Designing a minibinder against a CARD domain

The surface this binder covers is a patch of helices and a connecting loop, where nonpolar side chains lie among polar and charged ones. It belongs to a CARD domain-containing protein from the fish group Percomorphaceae.

Target sequence: ESLLSSVRTQFVKDVSEPVLNQLLDKILQQVVINQEEMVSARGKTRADRARVVIDMVRRKGTEASSVLIDGLCQLDPHLSRTLNLMCSRDVAQ

Starting minibinder, 66 residues: SFAGLSDEEFRREVERIIREFKAASRKEHWAVRRKASSLLRAIREESKDPGLEQEASDAMVAAFNQ

Here is the predicted structure of the unmutated complex.
């Protein structure tokens, strides 16, 4: 399906709480989500929050997904590499 | 840059930003999204309509996500 659906299980398992919270801040700042979605996500435990974040961003489309991916690449390069994500700067060979 | 706007002017700026986003190339989208964020902050701080921030955010989120 989408790139994010292929990495969902590992993302939920491995993303740390600080990184997940910073990802939420970034997707709010980039107007991928609204304040209601931010509040709803923050009210959940880490694993459920990660599920909600990846699922709602995936459903918002490919550009929304790229904002999340770029954010993760910046915030946790190790996890991004483990997930085999194409970070935007690495695509420009 | 959005300081001192009336609620009517805030609504017009929301519409302008949505048009700007639709007209912009992908590499320009980052800048438009930051402008949108600045507008939402100004609305939160200055608007007299308590529902306007949510209305504006919802409109821009819908327009920016495909």
């Amino acid at each position: 399906e989408s790139l994010l659906s292929s990495v969902r299980t590992q993302f939920v398992k491995d993303v740390s709480e600080p990184v997940l919270n910073q990802l939420l801040d970034k997707i709010l700042q980039q107007v991928v989500i609204n304040q209601e979605e931010m509040v709803s996500a923050r009210g959940k435990t880490r694993a459920d929050r990660a599920r909600v974040v990846i699922d709602m961003v995936r459903r918002k489309g490919t550009e929304a997904s790229s904002v999340l991916i770029d954010g993760l690449c910046q915030l946790d390069p190790h996890l991004s590499r483990t997930l085999n994500l194409m970070c935007s700067r690495d695509v420009a060979q | 840059s959005f300081a001192g706007l009336s609620d009517e002017e805030f609504r017009r700026e929301v519409e302008r930003i949505i048009r700007e986003f639709k007209a912009a190339s992908r590499k320009e989208h980052w800048a438009v999204r930051r402008k949108a964020s600045s507008l939402l902050r100004a609305i939160r701080e200055e608007s007299k309509d308590p529902g306007l921030e949510q209305e504006a955010s919802d409109a821009m989120v819908a327009a920016f996500n495909q």

Every structure and binding effect here is computed, and none is measured.

At the start, the binder's second helix faces target Q30, V31 and E63, while its third lies along the target's V31 to N34 loop and reaches K60. Each edit changes the binder and is made on the running best, initially the starting design.

Tighter or looser binding after R to G at position 33? Prediction: Much looser. In the second helix, arginine rests against target Q30, hydrogen-bonds to its backbone and forms a salt bridge with target E63. Glycine has no side chain for these jobs and may weaken the helix. The variant cannot be placed reliably on the target.

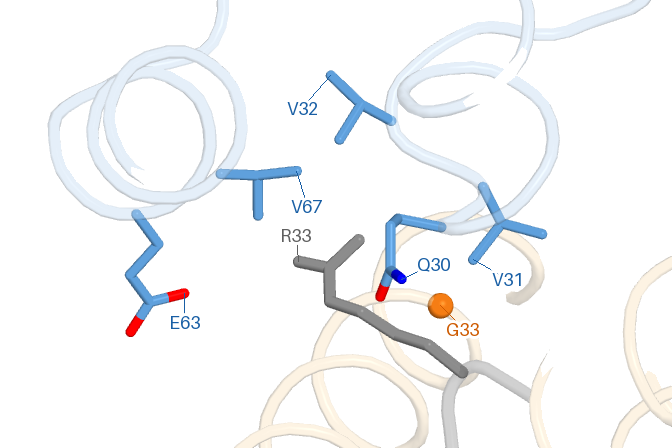
R to G at position 33, with the old residue gray, the new orange, and target Q30, V31 and E63 blue. The close-ups each come from a single predicted structure, whose polar contacts are dashed; the text goes by what most predictions agree on, which may be fewer bonds.

True or false: N to L at position 65 would boost affinity for the target. Prediction: False; affinity goes down. This third-helix asparagine hydrogen-bonds to the backbone of target V32 and leans on target K60. Leucine's side chain cannot hydrogen-bond, which may be why the binding arrangement becomes uncertain.

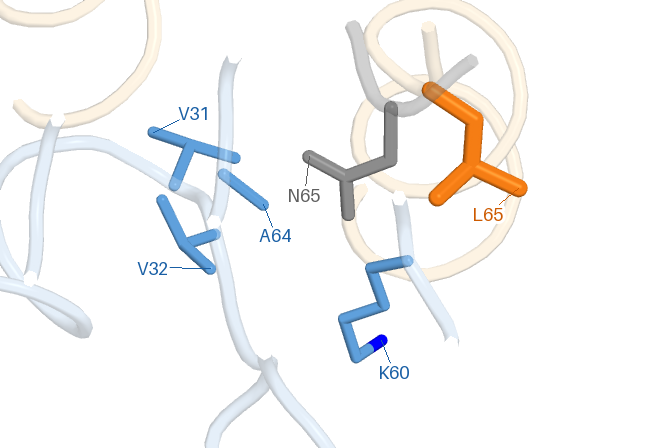
N to L at position 65, near target V32 and K60.

Is S to F at position 37 harmful or helpful to the complex? Prediction: Harmful. The second-helix serine only grazes target Q29 and V31. Phenylalanine yields no dependable structure of the complex, perhaps because its ring needs more room than is available.

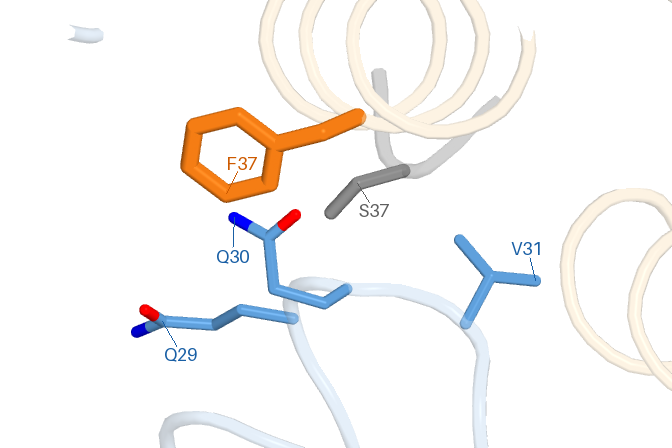
S to F at position 37, beside target Q29, Q30 and V31.

Is binding preserved, improved, or reduced following Q to R at position 54? Prediction: Preserved. In the third helix, glutamine hardly reaches target E36, whereas arginine forms a salt bridge with it. Competition from water may cancel the benefit. The edit is not kept.

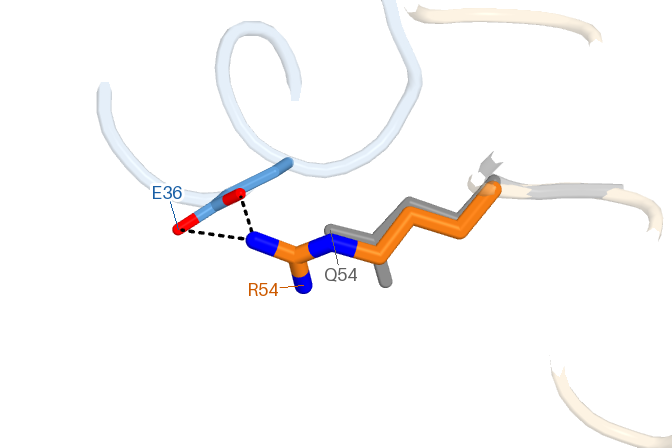
Q to R at position 54, with target E36.

Would R to N at position 33 improve on the running best? Prediction: No, a large step backward. Asparagine is polar but short and neutral, so it probably cannot span target Q30 and E63 as arginine does. Where this variant would sit is unclear.

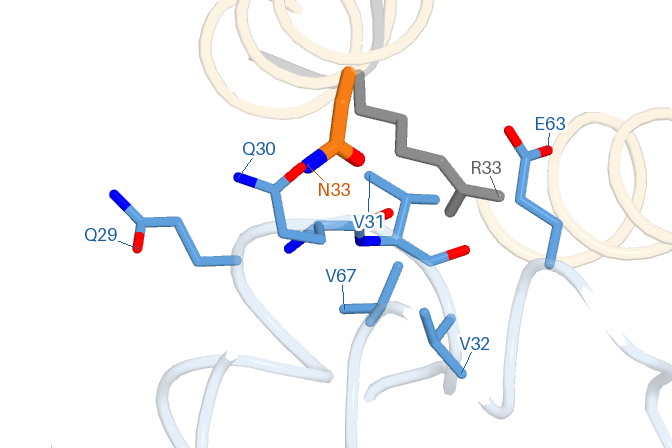
R to N at position 33, overlaid on the earlier pose near target Q30 and E63.

Suppose we introduce N to D at position 65: what happens to binding? Prediction: Binding decreases. No trustworthy placement emerges. Aspartate keeps asparagine's shape but gains a negative charge and cannot donate a hydrogen bond, which the backbone of target V32 probably needs.

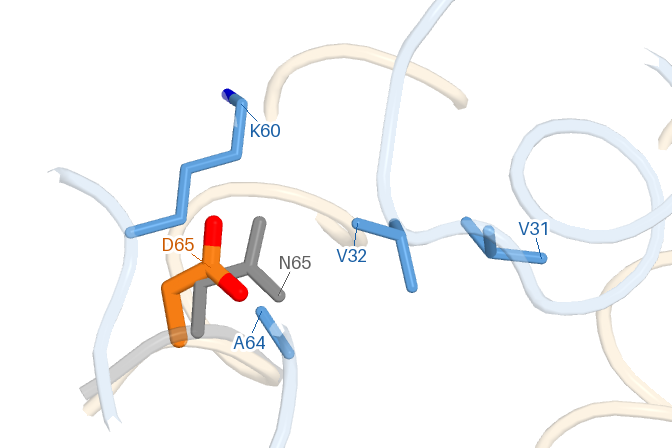
N to D at position 65, overlaid on the earlier pose near target V32 and K60.

Tighter or looser binding after F to Y at position 64? Prediction: Looser. This third-helix phenylalanine lies against target V31, a natural nonpolar pairing. With tyrosine the fit is in doubt, possibly because its hydroxyl is costly to bury.

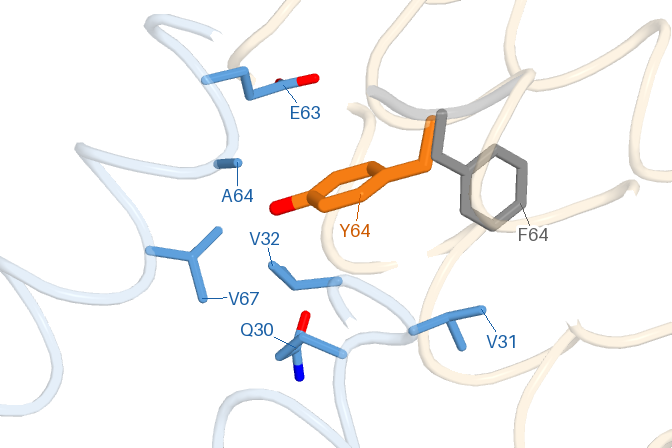
F to Y at position 64, overlaid on the earlier pose near target V31, E63 and V67.

True or false: Q to Y at position 66 would boost affinity. Prediction: False; affinity stays level. The binder's terminal glutamine brushes target K60 and G61, and tyrosine settles against K60. A contact from a mobile chain end may be worth little, and glutamine stays.

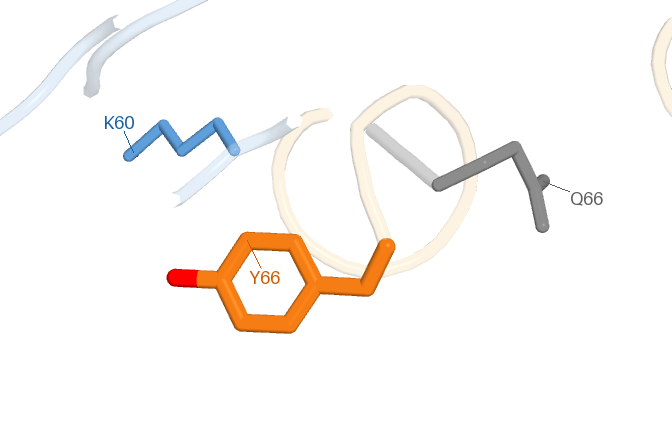
Q to Y at position 66, with target K60.

Is R to Y at position 33 harmful or helpful to the complex? Prediction: Very harmful. The binder's position becomes uncertain. Tyrosine offers bulk but no positive charge for target E63, suggesting that filling arginine's space is not enough.

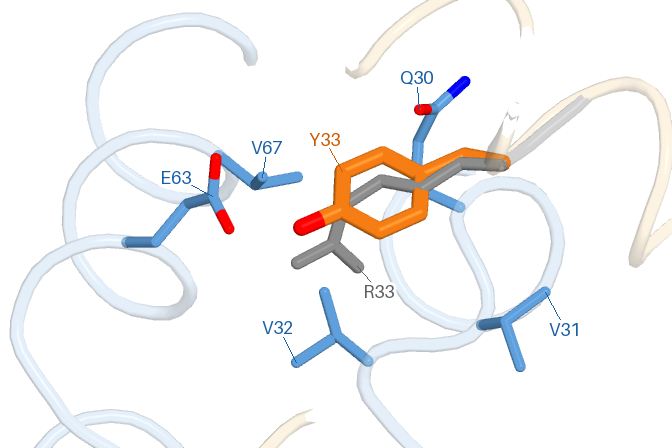
R to Y at position 33, overlaid on the earlier pose near target Q30 and E63.

Is binding preserved, improved, or reduced following R to Q at position 33? Prediction: Reduced. Glutamine cannot make the salt bridge with target E63. Its long polar side chain might explain why it costs less than glycine, asparagine or tyrosine, but the modelled complex is too doubtful to tell.

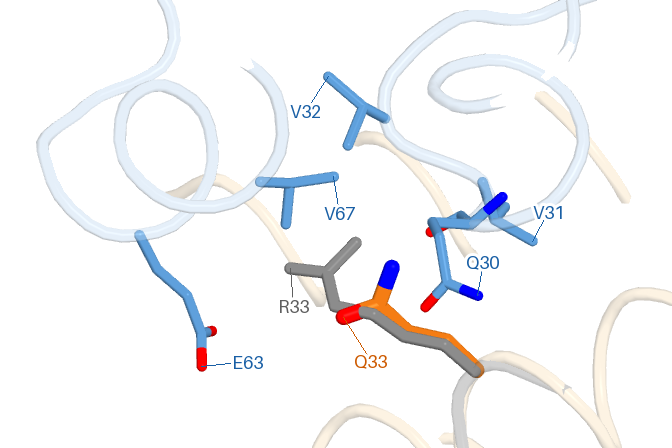
R to Q at position 33, overlaid on the earlier pose near target Q30 and E63.

Would H to R at position 29 improve on the running best? Prediction: No, roughly equal. Either side chain reaches from the second helix to lie against target E63. Histidine's hydrogen bond becomes arginine's salt bridge, apparently an even trade, and the edit is set aside.

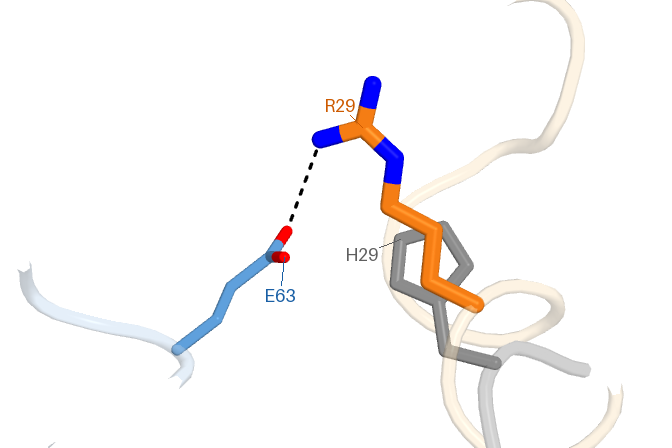
H to R at position 29, with target E63.

Suppose we introduce N to E at position 65: what happens to binding? Prediction: Binding decreases sharply. Although target K60 offers a positive charge nearby, no convincing complex results. Like leucine and aspartate, glutamate has no side-chain donor for the backbone of target V32, a plausible common cause.

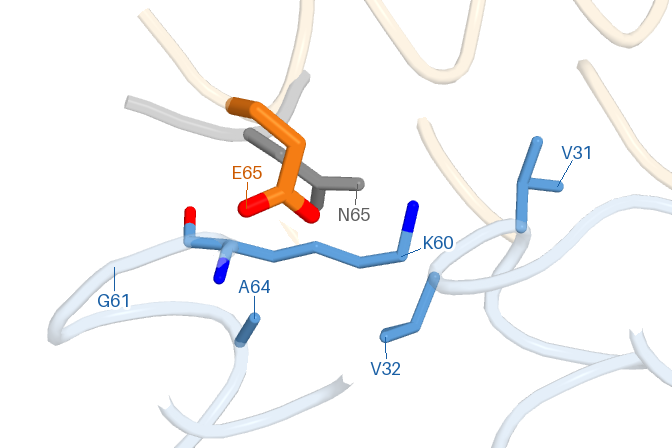
N to E at position 65, overlaid on the earlier pose near target V32 and K60.

Tighter or looser binding after V to M at position 61? Prediction: Neither, really. From the third helix, valine and methionine alike nestle against target V31, I33 and N34. The smaller nonpolar side chain seems sufficient, and valine stays.

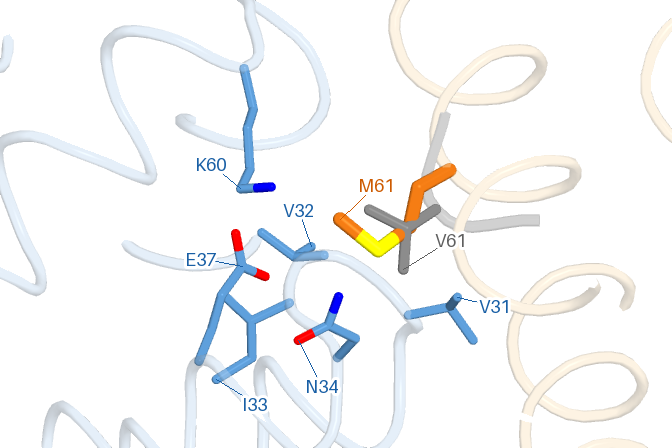
V to M at position 61, beside target V31, I33 and N34.

True or false: S to H at position 57 would boost affinity. Prediction: True, affinity goes up. The third-helix serine scarcely meets target N34. Histidine fits against target L28 and N34 and hydrogen-bonds to the backbone of target I33, so its polar ring probably supplies useful reach. This design becomes the running best.

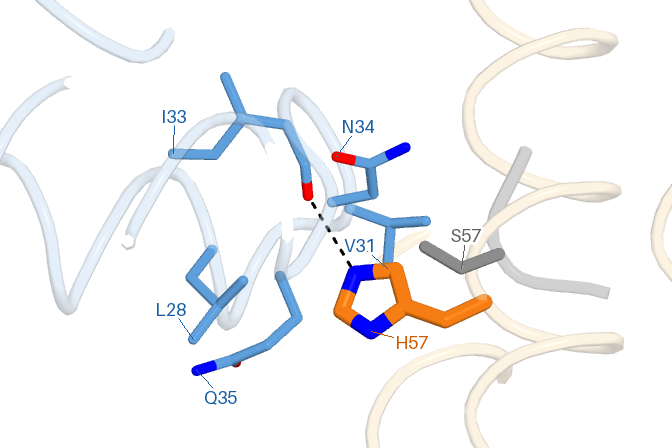
S to H at position 57, beside target L28, I33 and N34.

With binder H57 in place, is N to L at position 65 harmful or helpful? Prediction: Very harmful. Leucine again leaves the binder without a reliable placement. The new contacts at position 57 apparently cannot substitute for asparagine's bond to the backbone of target V32.

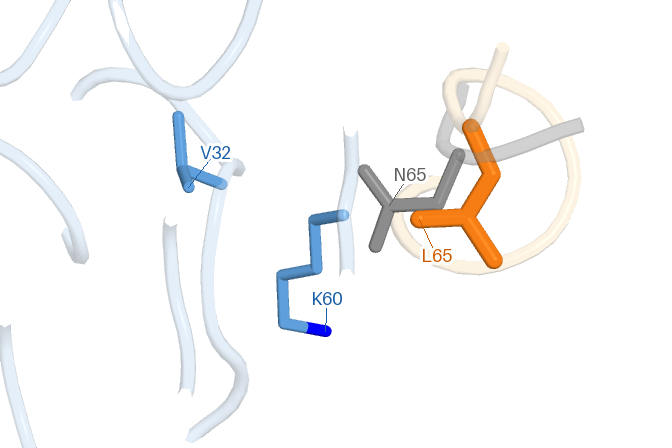
N to L at position 65, with target V32 and K60.

On the same running best, is binding preserved, improved, or reduced following H to R at position 29? Prediction: Greatly improved. Arginine keeps histidine's close contact with target E63, though without a hydrogen bond or salt bridge, and binder R33 now also presses against that glutamate. This may help, but the contacts do not explain why an edit that was neutral before binder H57 arrived now gains so much. The edit is carried forward.

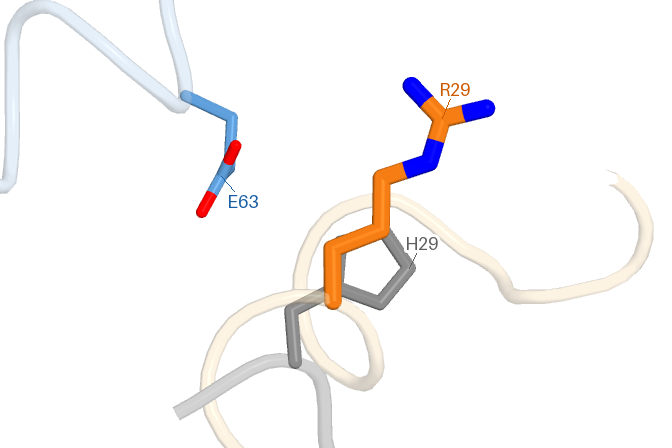
H to R at position 29, beside target E63.

Would F to Y at position 21 improve on the running best? Prediction: No, a large step backward. This first-helix phenylalanine only skims target E63. Tyrosine hydrogen-bonds to it, but binder R33 loses its snug fit there, and binder R26 loses a hydrogen bond to target T62. The new bond seems to disturb more valuable contacts.

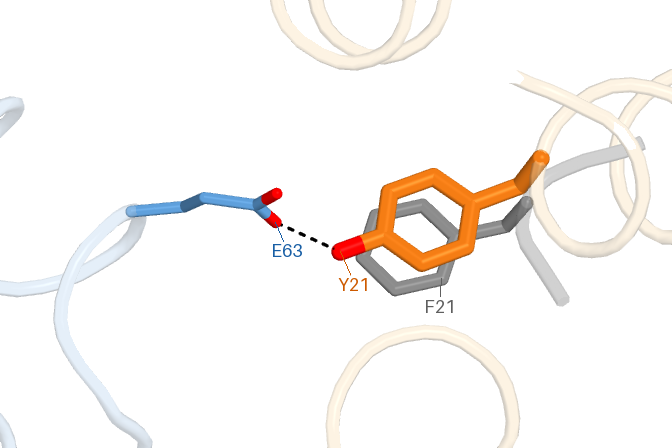
F to Y at position 21, with target E63.

Suppose we introduce W to R at position 30: what happens to binding? Prediction: Binding increases. The second-helix tryptophan rests on target V67 and D70. Arginine keeps the V67 contact, forms a salt bridge with D70 and hydrogen-bonds to target S66. Its nonpolar stem and charged tip probably suit this mixed surface better, and the edit is kept.

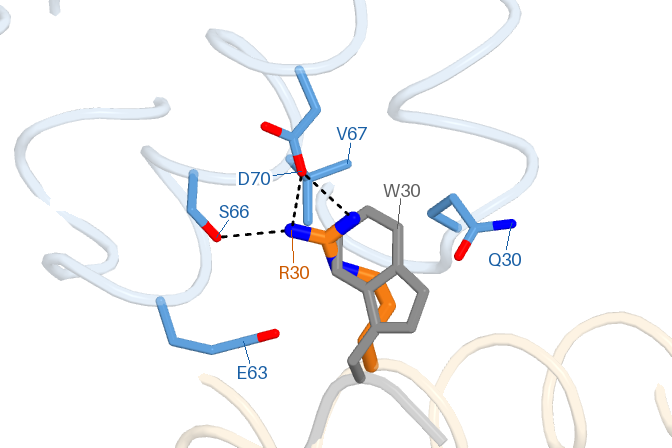
W to R at position 30, beside target S66, V67 and D70.

The overall best design combines S to H at position 57, H to R at position 29 and W to R at position 30. It is predicted to bind far better than the start, with a confidently modelled interface.

Final sequence: SFAGLSDEEFRREVERIIREFKAASRKERRAVRRKASSLLRAIREESKDPGLEQEAHDAMVAAFNQ

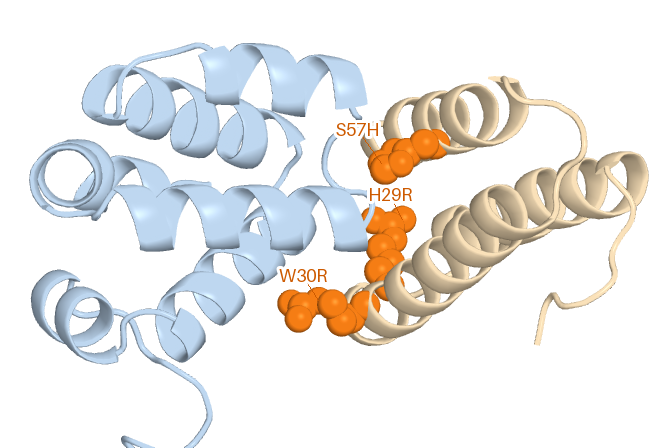
The whole final complex, with the target pale blue, the binder pale orange and the changed side chains as orange spheres.

What does this target want from a binder? Along its acidic stretch from E63 to D70, the predictions favor long, positive side chains: arginine at binder position 33, where every replacement tried does worse, at 30, and at 29, where the gain appears only with H57 present.

Around the target's V31 to N34 loop, they favor nonpolar contact from binder V61 and F64, and hydrogen bonds from binder H57 and, though never varied, D58. Asparagine is preferred at binder position 65, perhaps as a donor to the target backbone, although the final model shows only its contact with target K60.

The predictions argue against a bulky ring at binder position 37, where serine ends up bonded to the backbone of target Q29, against leucine or acids at binder position 65, and against tyrosine at 21 or 64. They favor judging each new contact by what it does to its neighbors.